# Design review: an antibody Fv against an HxlR-type protein

The target was an HTH hxlR-type domain-containing protein from Pseudomonadota, a member of a helix-turn-helix family of DNA-binding proteins.

Target sequence: MPMSDKKAQRPIMALLDILGQRWVLRIIWELRDAPLTFRALRERCDQISPTVLNQRLALLRENGLVELGDAGYQPTQSCKDLGTLLMQLSDWSKSWDRTPEKPD

Starting design: VH: QVQLVQSGAEVKKPGASVKVSCKASGYSSHLDIINWMRQAPGQGLEWMGWILSDGELSKYADKFQGRVTFTLDTSISTAYMELSRLRSDDTAVYYCARPYDWIDGFAYWGQGTLVTVSS VL: DVVMTQSPLSLPVTLGQPASISCRSSQSLLKSDGYNYLHWYLQKPGQSPQLLIYKASNRASGVPDRFSGSGSGTDFTLKISRVEAEDVGVYYCMQGIQYPATFGQGTKLEIK

The two are predicted to dock like this:
Amino acid sequence: MPMSDKKAQRPIMALLDILGQRWVLRIIWELRDAPLTFRALRERCDQISPTVLNQRLALLRENGLVELGDAGYQPTQSCKDLGTLLMQLSDWSKSWDRTPEKPD
Amino acid sequence: QVQLVQSGAEVKKPGASVKVSCKASGYSSHLDIINWMRQAPGQGLEWMGWILSDGELSKYADKFQGRVTFTLDTSISTAYMELSRLRSDDTAVYYCARPYDWIDGFAYWGQGTLVTVSS
Amino acid sequence: DVVMTQSPLSLPVTLGQPASISCRSSQSLLKSDGYNYLHWYLQKPGQSPQLLIYKASNRASGVPDRFSGSGSGTDFTLKISRVEAEDVGVYYCMQGIQYPATFGQGTKLEIK
Repeated sequence: MPMSDKKAQRPIMALLDILGQRWVLRIIWELRDAPLTFRALRERCDQISPTVLNQRLALLRENGLVELGDAGYQPTQSCKDLGTLLMQLSDWSKSWDRTPEKPD
Repeated sequence: QVQLVQSGAEVKKPGASVKVSCKASGYSSHLDIINWMRQAPGQGLEWMGWILSDGELSKYADKFQGRVTFTLDTSISTAYMELSRLRSDDTAVYYCARPYDWIDGFAYWGQGTLVTVSS
Repeated sequence: DVVMTQSPLSLPVTLGQPASISCRSSQSLLKSDGYNYLHWYLQKPGQSPQLLIYKASNRASGVPDRFSGSGSGTDFTLKISRVEAEDVGVYYCMQGIQYPATFGQGTKLEIK
């Protein structure tokens, strides 16, 4: 009987696997304040290849974070809720001292 | 932190056109979406429409359809609102405004541009 | 068009006392996503509007916690727990659920 990987994975780990893929967090960030066409999103994402962008958008749509509307790609409400949490992480990182501690 | 800076006050005669600018400065050069509102003297706020950052899509309130045009110049992070065939009841302060950082409401507003239409 | 009706239109308040402003819409502002698309703005004398509350109950950045929003569907309330001198101005509700976006007529808050 085949095991369902989705059933065995904790929701936070599924989320981190998605967010850890290259370009995913950047795409979410660029969609934060207005819908973007595919072309505009490519430009915002440093001319990401069309193939990679299509793959990331498909992943985000399959996972309920992005939708395609009349004005282009836009975040779902779930993605907007996630976005406010990500802003808290961003704020925390501004004061984060990344220098390793030195022994005395 | 985004700042929206609008062009200065204008005095126009009926039948003329006016073009108000709204320049984004500060953190991001991207406009994303710019909404336009107006407020007649002693009156409330009225939404006129919006334009998206790529300039391919605009939405106009029906009241202004055919008289207003929104444009962008992304190279200088500037949005424009042009209102034609001006009438005395177009006298108002015109505002640009936009959402920011996942906030749906208008988090940032320009300082306003007074347009006076008188003969 | 969604009609937004505010009451009262004029609100004299004693400094330090609570204030409450009502906003009623002609149609429900509750979307299937569970959020009410109702926003509150304050326009202080001589200034541009500033966002106070978005999606009925969320305070915008930098807004003091004496401001709170509540309500759902067609009936919404903005409350100020203790009015301060800097709260003087005109308060507007706005719906963002359908085009055209529409504002209430405004509530002028004054210190009496």

The site on the target comprised a loop from Arg32 to Thr37, nearby helical residues including Trp29 and Arg44, and a helix running from Gln77 through Met87. Numbering is sequential along each chain rather than by an antibody scheme, and binder residues are labelled VH or VL. All structures and binding outcomes described here were computed, not measured.

## Step 1: VH S58T + VL A101L

Neither VH Ser58 nor VL Ala101 had a steady contact with the target. Predicted binding was improved, and the variant became the working design. The new residues also stayed off the target, but VH Asp54 gained contacts with target Leu36, Thr37 and Ala40, while VH His30 lost a hydrogen bond to target Arg44. The benefit was probably indirect, perhaps through loop positioning.

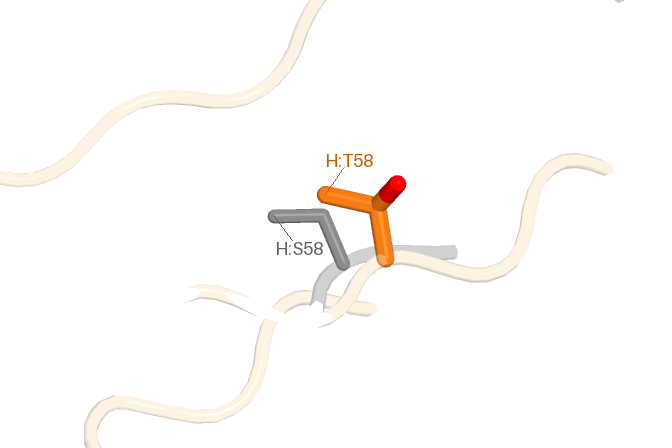
VH S58T is shown with the old side chain gray and the new one orange; target residues, blue in close-ups, are too distant to appear. In every panel, a dashed line is a polar contact in that particular model; only those that persist from model to model count as bonds in the text.

## Step 2: VH D32G + I33M + D101L

VH Asp32 and VH Asp101 formed salt bridges with target Arg44 and Arg32, respectively, but both lay near the like-charged target Asp33. VH Ile33 rested against target Ala34. Predicted affinity rose, and all three substitutions were kept. VH Leu101 lay against target Trp29 and Arg32 and preserved a backbone hydrogen bond to target Asp33, while VH Asp54 now paired with target Arg44. Less charge repulsion and added packing may both have helped.

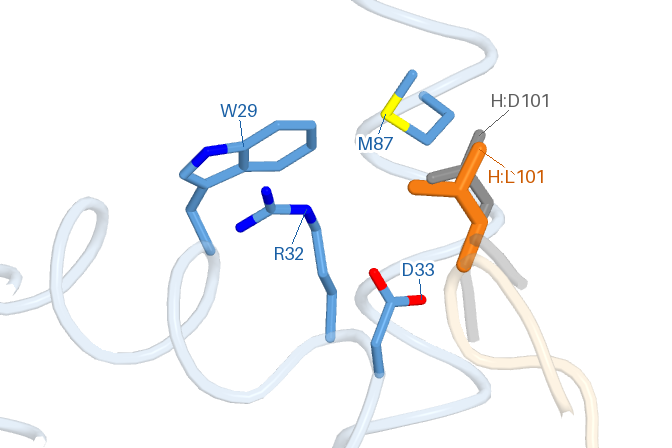
VH D101L is shown with target Trp29, Arg32, Asp33 and Met87.

## Step 3: VH L101V + VL K55F

VH Leu101 contacted target Trp29, Arg32 and Asp33, and VL Lys55 made a hydrogen bond to target Gln77 and a salt bridge to target Asp81. Computed binding went down sharply, and the pair was dropped. No reliable complex emerged. Phenylalanine cannot replace lysine's polar bonds and valine has less reach than leucine, so either could have contributed.

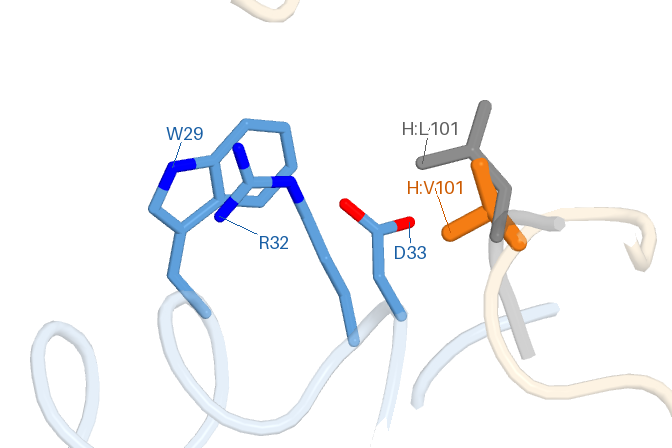
VH L101V appears beside target Trp29, Arg32 and Asp33.

## Step 4: VH R98A + W102L

In CDR-H3, VH Arg98 formed a salt bridge with target Asp33, and VH Trp102 sat among target Ile28, Trp29, Leu31, Arg32, Pro75, Lys80 and Gly83. Predicted affinity was far lower, so the working design stood. The variant's placement was uncertain, but removing a charge partner and a broad aromatic surface plausibly undermined the interface.

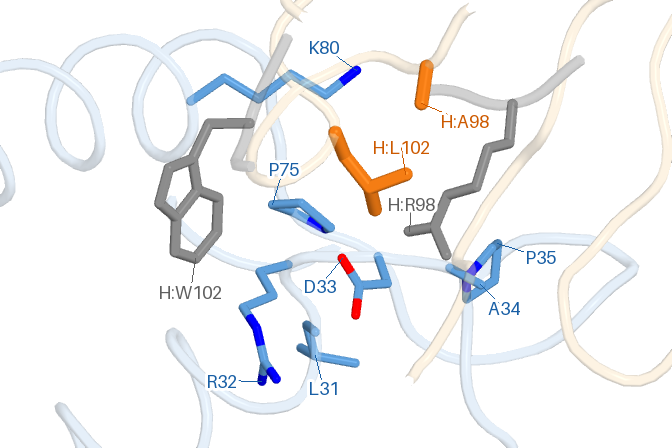
VH R98A + W102L is shown with target residues including Arg32, Asp33, Pro75 and Lys80.

## Step 5: VH Y27F + S53I + Y100N

VH Tyr27, Ser53 and Tyr100 only grazed target Trp29, Arg44 and Asp33, respectively. The variant was predicted to bind much more weakly and was set aside. It had no dependable binding geometry, and such light original contacts do not explain the loss.

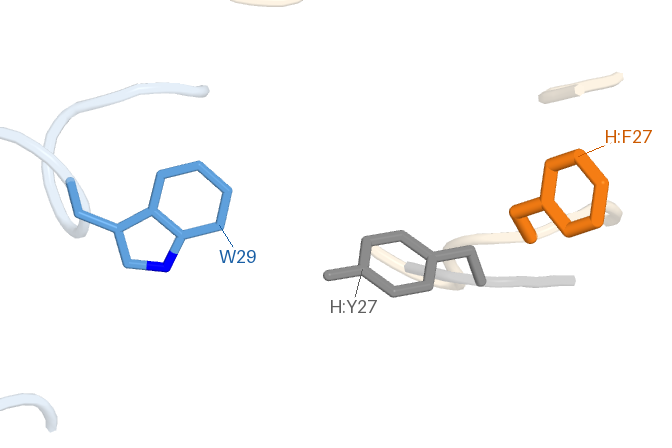
VH Y27F appears next to target Trp29.

## Step 6: VH S29F + VL Y35N

VH Ser29 had no lasting target contact, whereas VL Tyr35 lay against target Gln77 and Asp81 and hydrogen-bonded to the latter. Predicted binding was greatly reduced, and neither substitution was kept. VH Phe29 found no partner, and VL Asn35 retained only the contact with target Gln77. Among other shifts, VH Asp104 lost its hydrogen bond to that glutamine. Asparagine was probably too short to reach target Asp81.

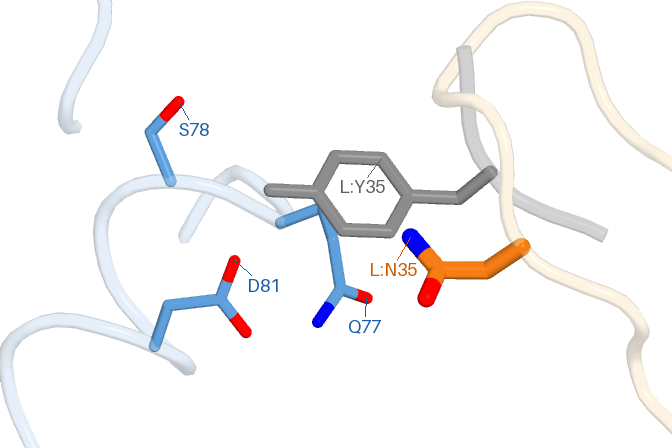
VL Y35N is shown with target Gln77, Ser78 and Asp81.

## Step 7: VH W102I + VL K55S

VH Trp102 spanned the target surface from Ile28 to Gly83, and VL Lys55 bonded to target Gln77 and Asp81. Predicted affinity fell steeply, leaving the working design in place. The complex could not be modelled with confidence. The smaller side chains likely gave up both packing and a salt bridge.

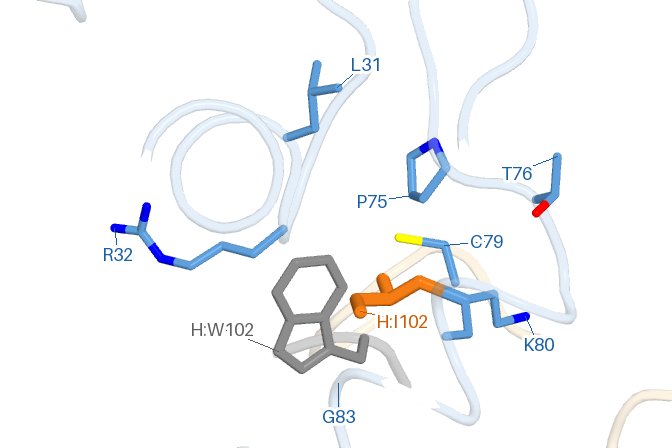
VH W102I appears among target residues including Leu31, Arg32, Pro75 and Lys80.

## Step 8: VH G32D + E56G + L101Q

VH Gly32 brushed target Ala34, VH Glu56 had no steady partner, and VH Leu101 leaned on target Trp29 and Arg32. Computed binding went up, making this the working design.

The restored VH Asp32 took over the salt bridge to target Arg44, despite again lying near target Asp33, and VH Asp54 regained hydrogen bonds to target Thr37. VH Gln101 kept the backbone bond to target Asp33 without leucine's packing, and VH Gly56 stayed clear of the target. The rearranged polar contacts may have outweighed the lost packing.

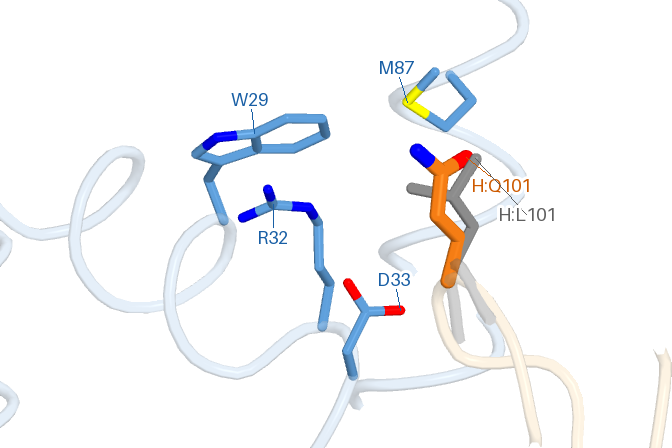
VH L101Q is shown with target Trp29, Arg32, Asp33 and Met87.

## Step 9: VH Q101N + VH D104Q + VL Y35N

VH Gln101 had a backbone bond to target Asp33, and VL Tyr35 contacted target Gln77 and Asp81. VH Asp104 hydrogen-bonded to target Gln77 and formed a salt bridge with target Lys80. Predicted affinity was much lower, and the variant was discarded. No trustworthy structure resulted, though neutralizing the partner of target Lys80 and shortening the tyrosine could both have loosened the hold on that helix.

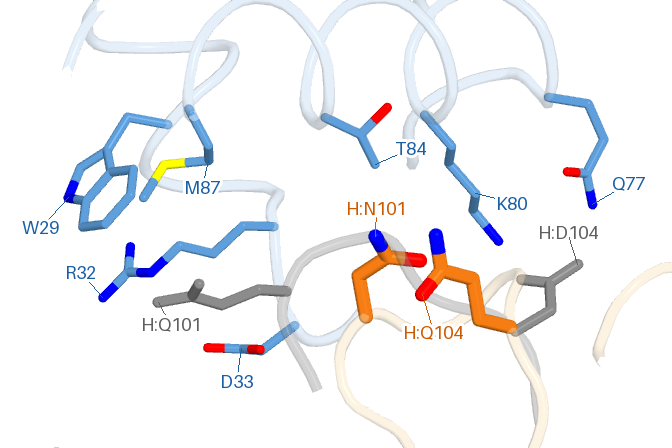
VH Q101N + D104Q is laid onto the earlier design's pose, near target residues including Asp33, Gln77 and Lys80.

## Step 10: VH G55L + VL K31Y + VL Y35N

VH Gly55 and VL Lys31 made no steady target contact, while VL Tyr35 engaged target Gln77 and Asp81. Computed binding went far down, and nothing was carried forward. The binding mode was unresolved. Losing the tyrosine is a cause consistent with step 6, but replacing a loop glycine might also have strained CDR-H2.

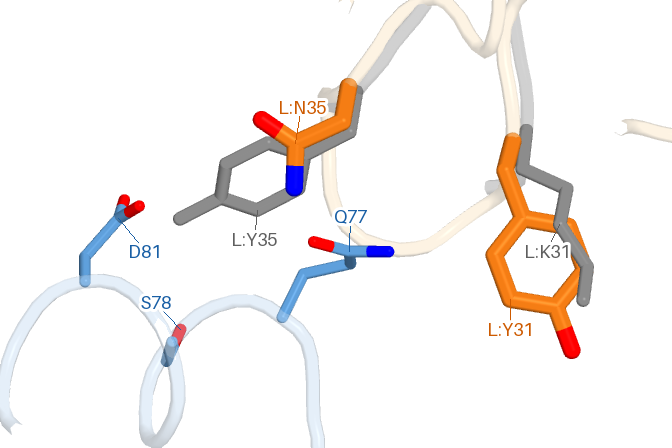
VL K31Y + Y35N is overlaid on the earlier design's pose, with target Gln77, Ser78 and Asp81.

## Step 11: VH Y100N + VH D104T + VL Y35L

VH Tyr100 lightly touched target Asp33, VH Asp104 bonded to target Gln77 and Lys80, and VL Tyr35 bonded to target Asp81. Predicted binding was heavily reduced, so the working design was retained. The Fv could not be placed reliably. Threonine lacks a charge and leucine a hydroxyl, suggesting lost polar contacts with the helix.

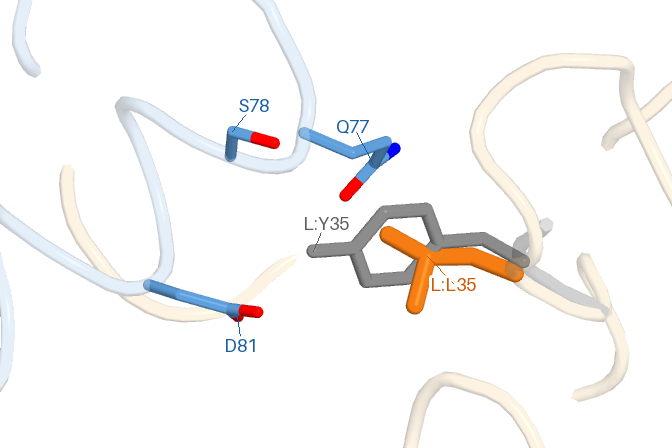
VL Y35L is placed on the earlier design's pose, beside target Gln77, Ser78 and Asp81.

## Step 12: VH Q101L + D104M

VH Gln101 made its backbone bond to target Asp33, and VH Asp104 linked target Gln77 and Lys80. Predicted affinity fell markedly, and the pair was rejected. VH Leu101 again packed against target Trp29 and Arg32, but VH Met104 only skimmed the aspartate's partners, and VL Tyr37 lost its hydrogen bond to target Gln77. Since leucine had been tolerated in step 2, losing the aspartate was the likelier cause.

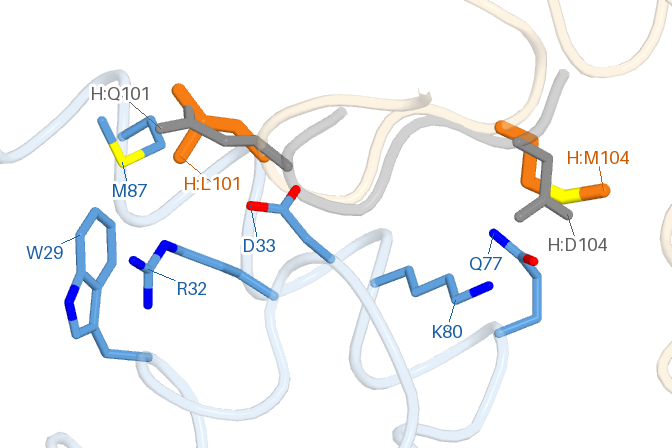
VH Q101L + D104M is shown with target residues including Trp29, Arg32, Gln77 and Lys80.

## Step 13: VH D104E + VL K55T

VH Asp104 and VL Lys55 both hydrogen-bonded to target Gln77, and they paired with target Lys80 and Asp81, respectively. This variant was predicted to bind far more weakly and was not adopted. Its contacts remained uncertain. Glutamate kept the charge but may have been too long, or removing the lysine may have been enough alone.

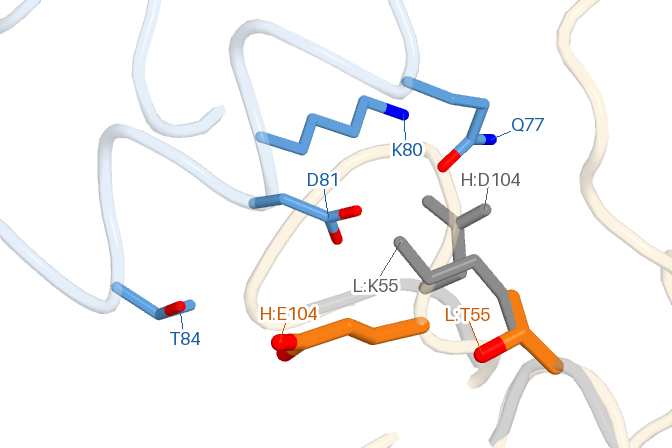
VH D104E + VL K55T is superimposed on the earlier design's pose, with target Gln77, Lys80, Asp81 and Thr84.

## Step 14: VH R98N + VL D33N

VH Arg98 paired with target Asp33, while VL Asp33 scarcely reached target Gln77. Computed binding went down substantially, and both substitutions were dropped. VH Asn98 had no steady target contact, and VL Asn33 remained marginal. New contacts from VH Tyr27 to target Arg32 and Asp33, and from VH Leu52 to target Pro35, apparently did not make up for the lost salt bridge.

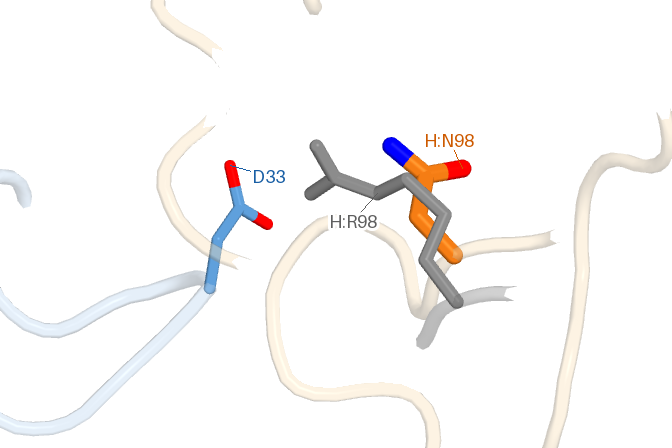
VH R98N appears with target Asp33.

## Step 15: VH Q101I + VH W102V + VL Y35R

VH Gln101 bonded to target Asp33, VH Trp102 packed between target Arg32, Lys80 and their neighbours, and VL Tyr35 met target Gln77 and Asp81. Predicted affinity was far lower, and the working design stayed. No convincing arrangement was found. Loss of both aromatic rings is a plausible cause, even though arginine could in principle pair with target Asp81.

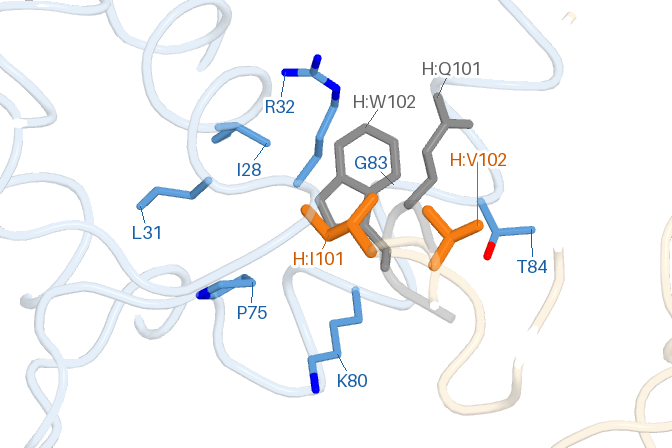
VH Q101I + W102V is shown among target residues including Ile28, Arg32, Pro75 and Lys80.

## Step 16: VH D32G + VH Q101L + VL Y35N

VH Asp32 paired with target Arg44, VH Gln101 bonded to target Asp33, and VL Tyr35 bonded to target Asp81. Predicted binding was strongly reduced, and the variant was not kept. VH Leu101 gained packing against target Trp29, but VH Gly32 made no salt bridge and VL Asn35 missed target Asp81. Hydrogen bonds from VH Asp54 and VH Asp104 also disappeared. Both new VH residues had been tolerated in step 2, which casts suspicion on VL Y35N without isolating it.

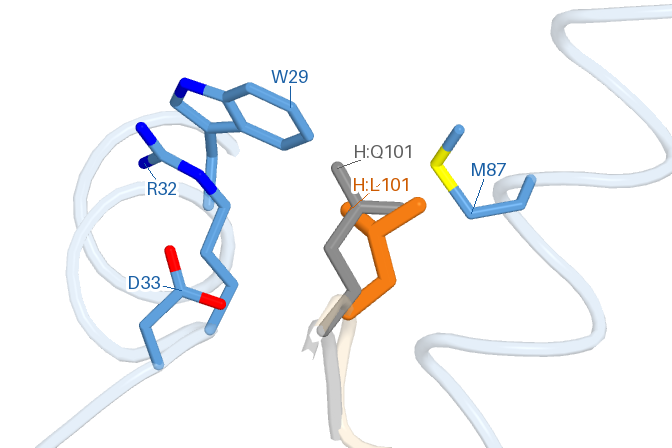
VH Q101L appears with target Trp29, Arg32, Asp33 and Met87.

## The final design

The best design came from step 8. It differed from the start by VH I33M + E56G + S58T + D101Q and VL A101L, and its predicted affinity was far higher.

Final design: VH: QVQLVQSGAEVKKPGASVKVSCKASGYSSHLDMINWMRQAPGQGLEWMGWILSDGGLTKYADKFQGRVTFTLDTSISTAYMELSRLRSDDTAVYYCARPYQWIDGFAYWGQGTLVTVSS VL: DVVMTQSPLSLPVTLGQPASISCRSSQSLLKSDGYNYLHWYLQKPGQSPQLLIYKASNRASGVPDRFSGSGSGTDFTLKISRVEAEDVGVYYCMQGIQYPLTFGQGTKLEIK

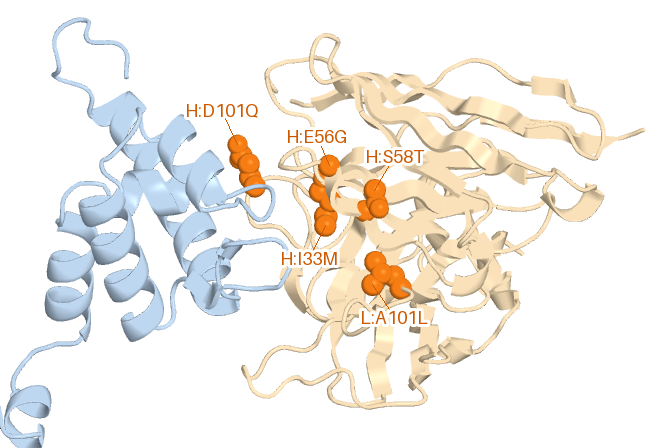
The final complex is shown with the target pale blue, the binder pale orange and side chains that differ from the start as orange spheres.

## What this target wants from a binder

The predictions favored a large aromatic anchor flanked by matched charges. VH Trp102 packed against target Ile28, Trp29, Arg32, Lys80, Gly83 and Met87, while the basic VH Arg98 paired with target Asp33. Along the helix, the favored set was a short acid at VH 104 for target Lys80, lysine at VL 55 and tyrosine at VL 35 for target Asp81, and tyrosine at VL 37 for target Gln77. VH Asp32 and VH Asp54 added polar contacts with target Arg44 and Thr37, respectively.

Predicted gains came with neutral leucine or glutamine at VH 101 and with changes at the interface's edge or beyond it, although other peripheral changes accompanied large losses. Substitutions always came in groups, so individual roles remain inferences. The predictions argued against shrinking VH Trp102 or replacing VH Arg98, VH Asp104, VL Tyr35 or VL Lys55, since every variant that did so was predicted to bind much more weakly.